The target is a DUF484 domain-containing protein from Cereibacter changlensis.

Target sequence: MQDNEEIRDRLRSTLGEIPTALLPLIERHQDNLRLLVETLNRAGHPPDVVRESVRDLMAAHENDILAALDGMESK

Starting nanobody, numbered sequentially along the chain: QVQLVESGGGLVQAGGSLRLSCAASGSISRIIVSGWYRQAPGKQRELVAAIVSNGYIYYADSVKGRFTISRDNAKNTVYLQMNSLKPGDTAVYYCNLLALGKSRVQLYWGQGTQVTVSS

Nothing here has been measured: every structure and every effect on binding is a computed prediction.

What's the likely effect of p.Ser53Asp, p.Tyr56Leu and p.Ser103Arg on the nanobody?

Result: Likely a large loss in binding, with no reliable pose. In the starting design, CDR2's Ser53 hydrogen-bonds to target Asp56, while Tyr56 bonds to target Asp48 and lies against Val49 and Glu52. CDR3's Ser103 grazes target Arg28. Aspartate near Asp56 and arginine near Arg28 could each bring repulsion, but the three substitutions can't be judged separately.

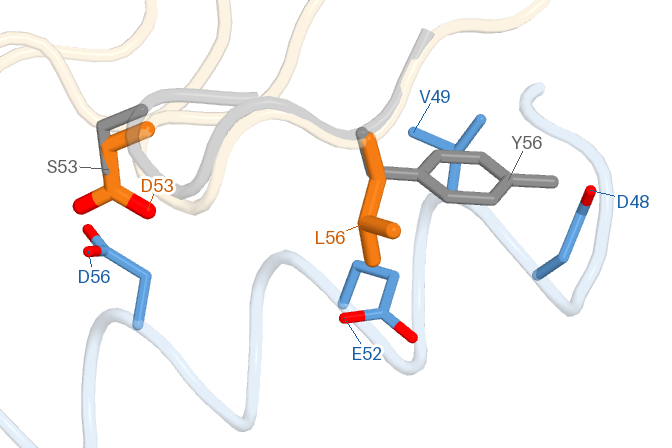
Substitutions p.Tyr56Leu and p.Ser53Asp, overlaid on the earlier pose near target Asp48, Val49, Glu52 and Asp56, with old side chains gray, new ones orange and target residues blue. In every panel, a dashed line is a polar contact in that particular model; the text counts only contacts that most of the models share.

Are p.Tyr58Val and p.Leu100His expected to make the binder–target association less stable?

Result: Yes, it is predicted to be less stable, and the pose is uncertain. CDR2's Tyr58 rests on target Pro46 and Val49, whereas CDR3's Leu100 only brushes target Asn32. Valine may be too short to replace the ring, though the histidine could also contribute.

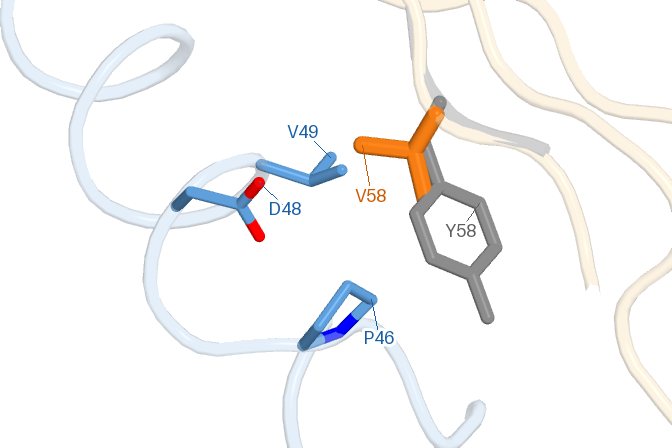
Substitution p.Tyr58Val, overlaid on the earlier pose beside target Pro46, Asp48 and Val49.

Is the p.Ile32Ser variant predicted to be the better binder?

Result: No, predicted worse. Ile32, in CDR1, sits against the target's Leu36 and Ser53, and the small, polar serine hardly reaches them. Elsewhere, binder Asn54 gains a bond to target Glu52's backbone, but binder Arg30 leaves target Ala60 and binder Val105 loses its backbone bond to target Asn32. Isoleucine's hydrophobic packing may help seat the whole interface.

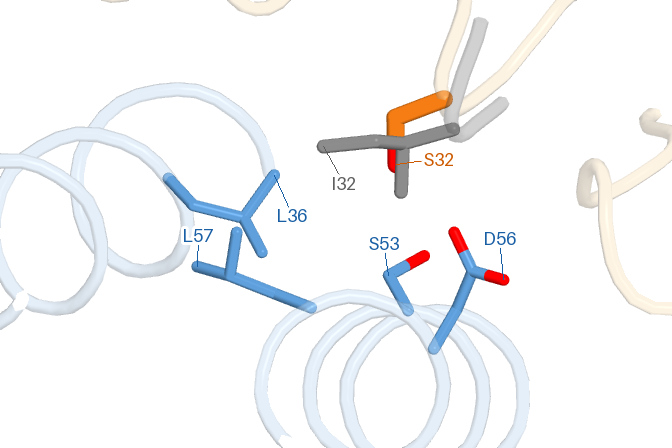
Substitution p.Ile32Ser among target Leu36, Ser53, Asp56 and Leu57.

What's the likely effect of p.Tyr58Gly?

Result: Likely a loss in binding, without a dependable pose. Glycine removes the side chain covering target Pro46 and Val49 and makes the backbone more flexible. As a lone substitution, it supports the idea that the tyrosine matters.

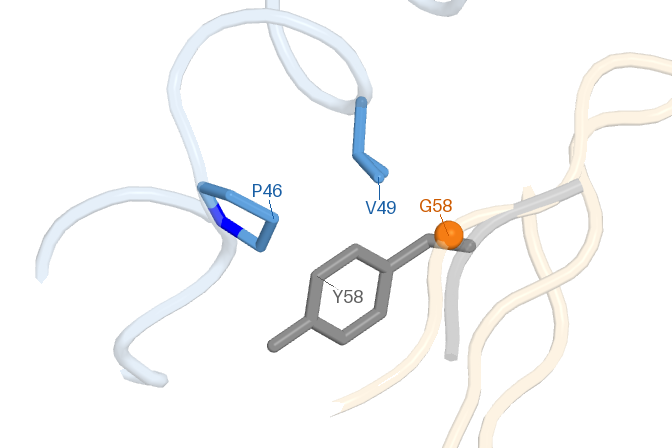
Substitution p.Tyr58Gly next to target Pro46 and Val49.

Do p.Val52Leu and p.Tyr56Phe make the modelled association less stable?

Result: Yes, it is predicted to weaken, and the binder's placement is unclear. Both original CDR2 residues lean on target Glu52. Leucine adds bulk there, and phenylalanine lacks the hydroxyl that can bond to target Asp48. Which change matters is unresolved.

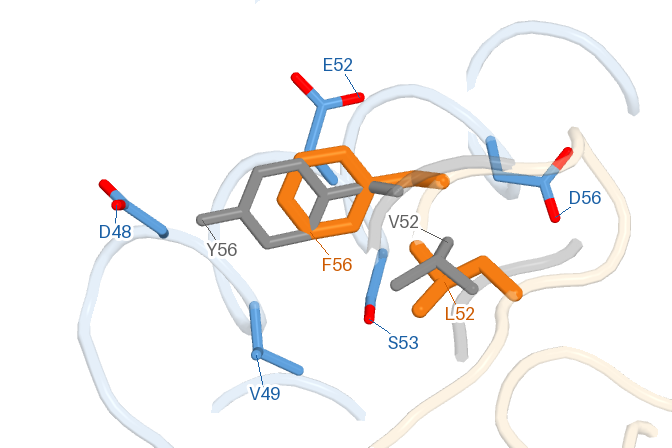
Substitutions p.Tyr56Phe and p.Val52Leu near target Asp48, Val49, Glu52 and Asp56.

Is the variant with p.Arg30Ile and p.Leu98Gln predicted to bind better?

Result: No, predicted worse, with no trustworthy pose. CDR1's Arg30 forms a salt bridge with target Asp56, and CDR3's Leu98 nestles against target Leu36, Thr39 and Leu40. The variant removes that positive charge and puts a polar amide on a largely hydrophobic patch. Either could be costly.

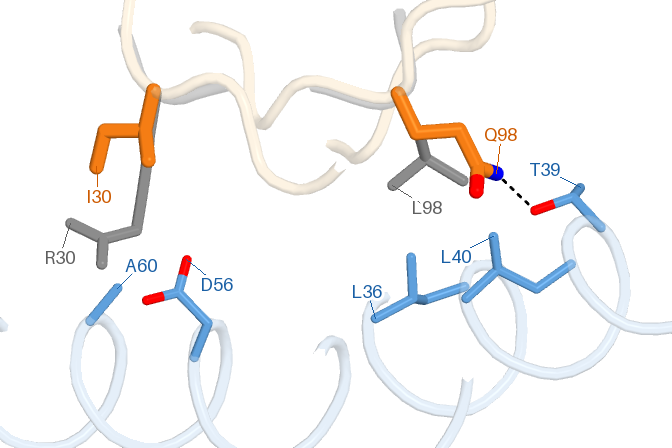
Substitutions p.Leu98Gln and p.Arg30Ile with target Leu36, Thr39, Leu40, Asp56 and Ala60.

What's the likely effect of p.Asn54His and p.Tyr56Asn?

Result: Likely a loss in binding. In the baseline, binder Asn54 hydrogen-bonds to target Glu52, and binder Tyr56 spans target Asp48, Val49 and Glu52. Both replacements can form hydrogen bonds too, but without a settled pose, the cause remains open.

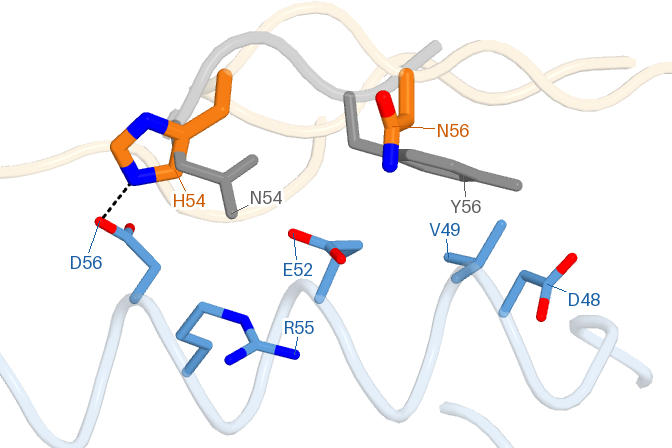
Substitutions p.Tyr56Asn and p.Asn54His facing target Asp48, Val49, Glu52 and Arg55.

Are p.Asn54Gly, p.Tyr56Ser and p.Leu107Glu expected to destabilize the association?

Result: No, it is predicted to become more stable, and this variant is the new baseline. All three positions give up contact. Gly54 has no steady partner, Ser56 just grazes target Glu52, and CDR3's Glu107 only skims target Thr39, where leucine had packed.

Elsewhere, binder Ile32 gains packing with target Leu57, Val52 with target Val49, and Ser103 with target Arg28. Binder Tyr58 loses target Val49, and binder Val105 loses target Leu36. A trimmer CDR2 may let the nanobody settle differently, though no single substitution can take the credit. Tyr56's contacts appear dispensable in this combination.

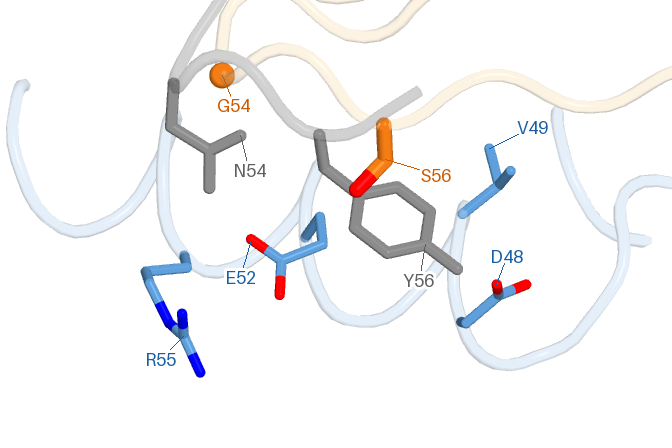
Substitutions p.Tyr56Ser and p.Asn54Gly beside target Asp48, Val49, Glu52 and Arg55.

Is the variant with p.Val33Thr, p.Leu100Trp and p.Val105Ser predicted to be the better binder?

Result: No, predicted far worse, with no convincing pose. In the new baseline, CDR1's Val33 meets target Leu40, Leu100 meets target Leu57, and Val105 touches target Asn32, Leu35 and Leu57. Two of these hydrophobic side chains turn polar and the third grows much larger, so poorer packing and crowding are both plausible.

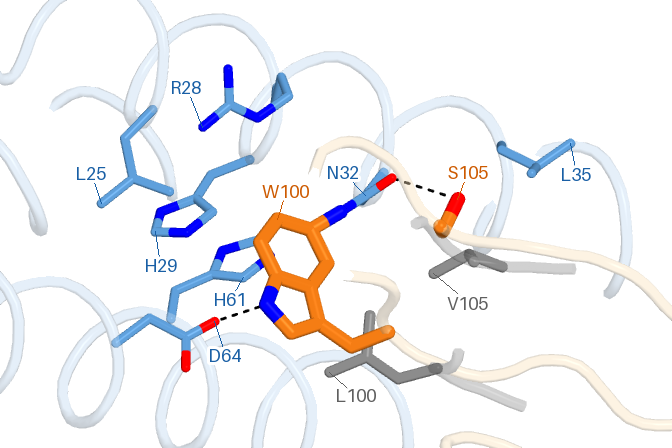
Substitutions p.Leu100Trp and p.Val105Ser amid target residues including Arg28, Asn32, Leu35 and His61.

What's the likely effect of p.Ser53Gly and p.Leu98Val?

Result: Likely a loss in binding. Glycine drops the hydrogen bond to target Asp56, and the shorter valine keeps target Thr39 but no longer reaches Leu36 or Leu40. CDR2 picks up some packing, while binder Arg104 and Val105 lose contact with target Arg28 and Leu57, respectively. Thinner hydrophobic coverage is a plausible cause, though not an isolated one.

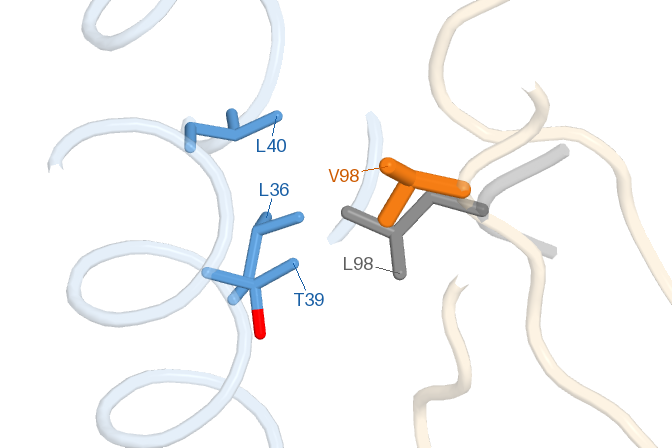
Substitution p.Leu98Val against target Leu36, Thr39 and Leu40.

Does p.Ser53His make the modelled association less stable?

Result: No, predicted stability is about the same, and the baseline stays. Histidine only brushes target Asp56, where serine made a hydrogen bond. That bond seems expendable, so its loss alone may not explain the previous variant.

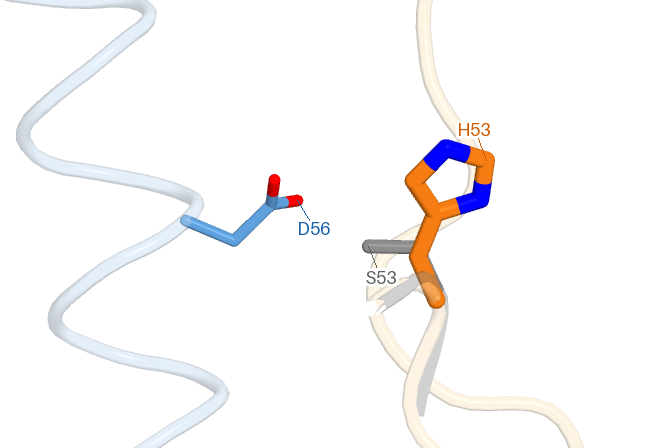
Substitution p.Ser53His beside target Asp56.

Is the p.Ile31Ser variant predicted to bind better?

Result: No, predicted comparable, so it isn't carried forward. CDR1's Ile31 makes only glancing contact with target Asp56, and serine makes no steady contact. Unlike its neighbor Ile32, this residue seems to contribute little.

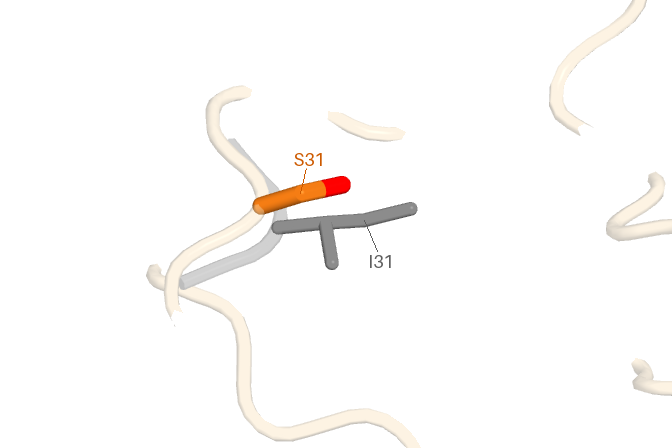
Substitution p.Ile31Ser, with no target residue near enough to be drawn.

What's the likely effect of p.Ile32Val?

Result: Likely a large loss in binding, and the pose becomes unreliable. Binder Ile32 now fits against the target's Leu36, Ser53 and Leu57. Valine is just one carbon shorter, which suggests that reach matters as well as hydrophobicity. The contacts don't explain why it costs more than serine did, though the baseline has changed since then.

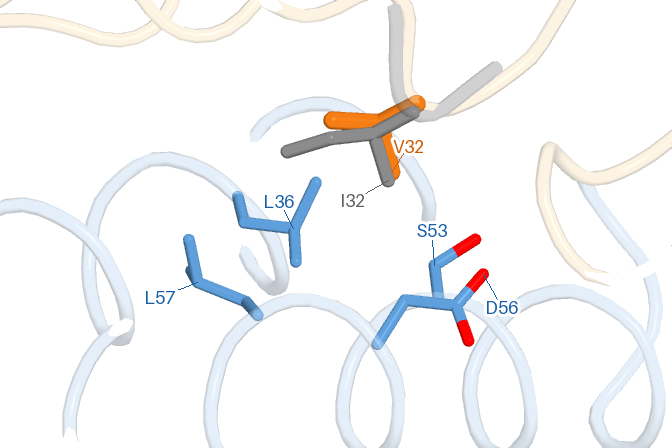
Substitution p.Ile32Val among target Leu36, Ser53, Asp56 and Leu57.

Is p.Ser103Leu expected to make the association less stable?

Result: Yes, it is predicted to be less stable. Leucine keeps serine's packing on target Arg28 and its backbone bond to target Asn32. The losses lie elsewhere: binder Arg30's salt bridge to target Asp56, Ile32's contact with target Leu57, and Arg104's with target Arg28. The larger side chain may nudge the whole binder out of position.

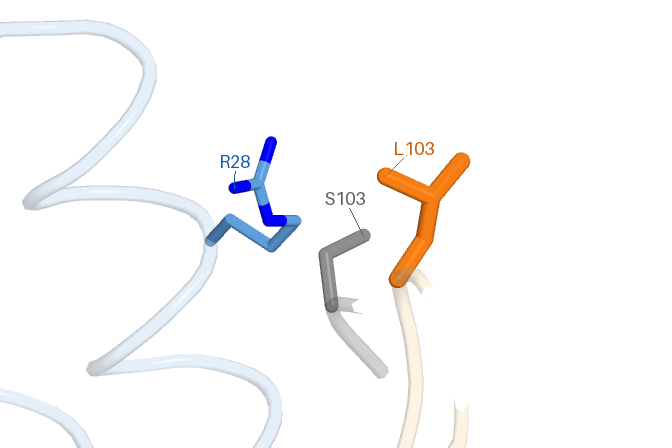
Substitution p.Ser103Leu next to target Arg28.

Is the p.Ser53Asn variant predicted to be the better binder?

Result: Yes, predicted better, and it becomes the baseline. Asparagine keeps the hydrogen bond to target Asp56 and also packs against it. Its neutral amide seems to offer a snugger fit to this acidic residue than either serine or histidine.

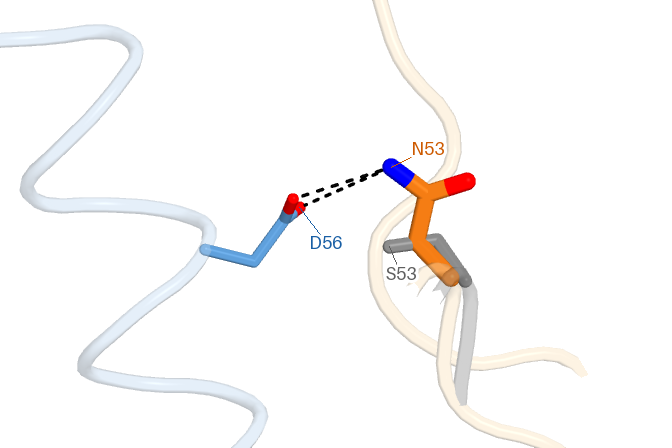
Substitution p.Ser53Asn beside target Asp56.

What's the likely effect of p.Gly101Asp and p.Val105Leu?

Result: Likely a gain in binding, and both CDR3 substitutions are kept. Position 101 has no steady target contact before or after. Leu105 retains the backbone bond to target Asn32 and the packing on Asn32 and Leu35, while trading Leu57 for Leu36.

Binder Ser103 gains a hydrogen bond to target Asp64. On the other side of the ledger, it loses its contacts with target Arg28, binder Arg104 sits near that like charge, and binder Leu98 releases target Leu36. Leucine's longer reach may help, but aspartate could also be reshaping the loop.

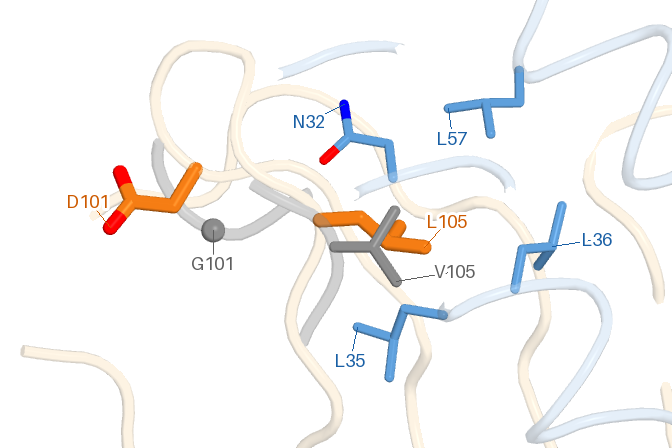
Substitutions p.Val105Leu and p.Gly101Asp with target Asn32, Leu35, Leu36 and Leu57.

This last variant is the best overall, with a confidently modelled interface and far better predicted binding than the start. It carries p.Ser53Asn, p.Asn54Gly, p.Tyr56Ser, p.Gly101Asp, p.Val105Leu and p.Leu107Glu.

Final sequence: QVQLVESGGGLVQAGGSLRLSCAASGSISRIIVSGWYRQAPGKQRELVAAIVNGGSIYYADSVKGRFTISRDNAKNTVYLQMNSLKPGDTAVYYCNLLALDKSRLQEYWGQGTQVTVSS

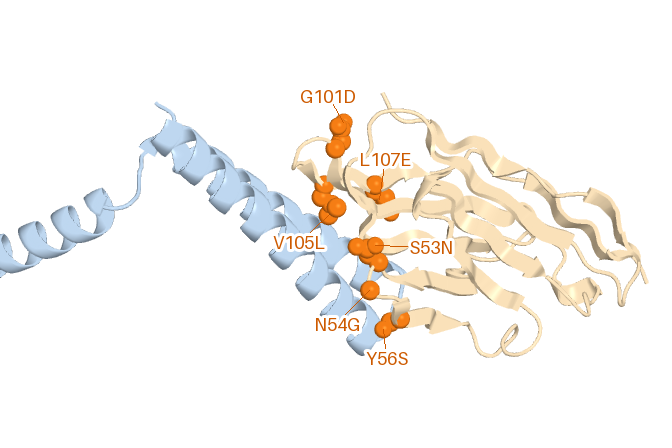
The final complex, with the target pale blue, the binder pale orange and side chains that differ from the start as orange spheres.

For this target, the predictions favor well-fitted hydrophobic side chains over its helical leucines, Leu35, Leu36, Leu40 and Leu57. The binder's Ile32 has the clearest support, joined by Val33, Leu98, Leu100 and Leu105, which were only tested in combinations. At the target's loop, binder Tyr58 covers Pro46, while framework Tyr37 and Leu47 meet His45.

The target's acidic residues are best matched in these models by positive or neutral polar partners: binder Arg30 and Asn53 for Asp56, Ser56 for Glu52, and Ser103 for Asp64. Small residues at binder positions 54 and 56 fare well as part of a combination.

The predictions argue against shortening binder Ile32, removing the Tyr58 ring or putting a bulky residue at 103. More tentatively, they disfavor polar replacements at 33, 98 and 105, and an acid at 53 facing the target's Asp56.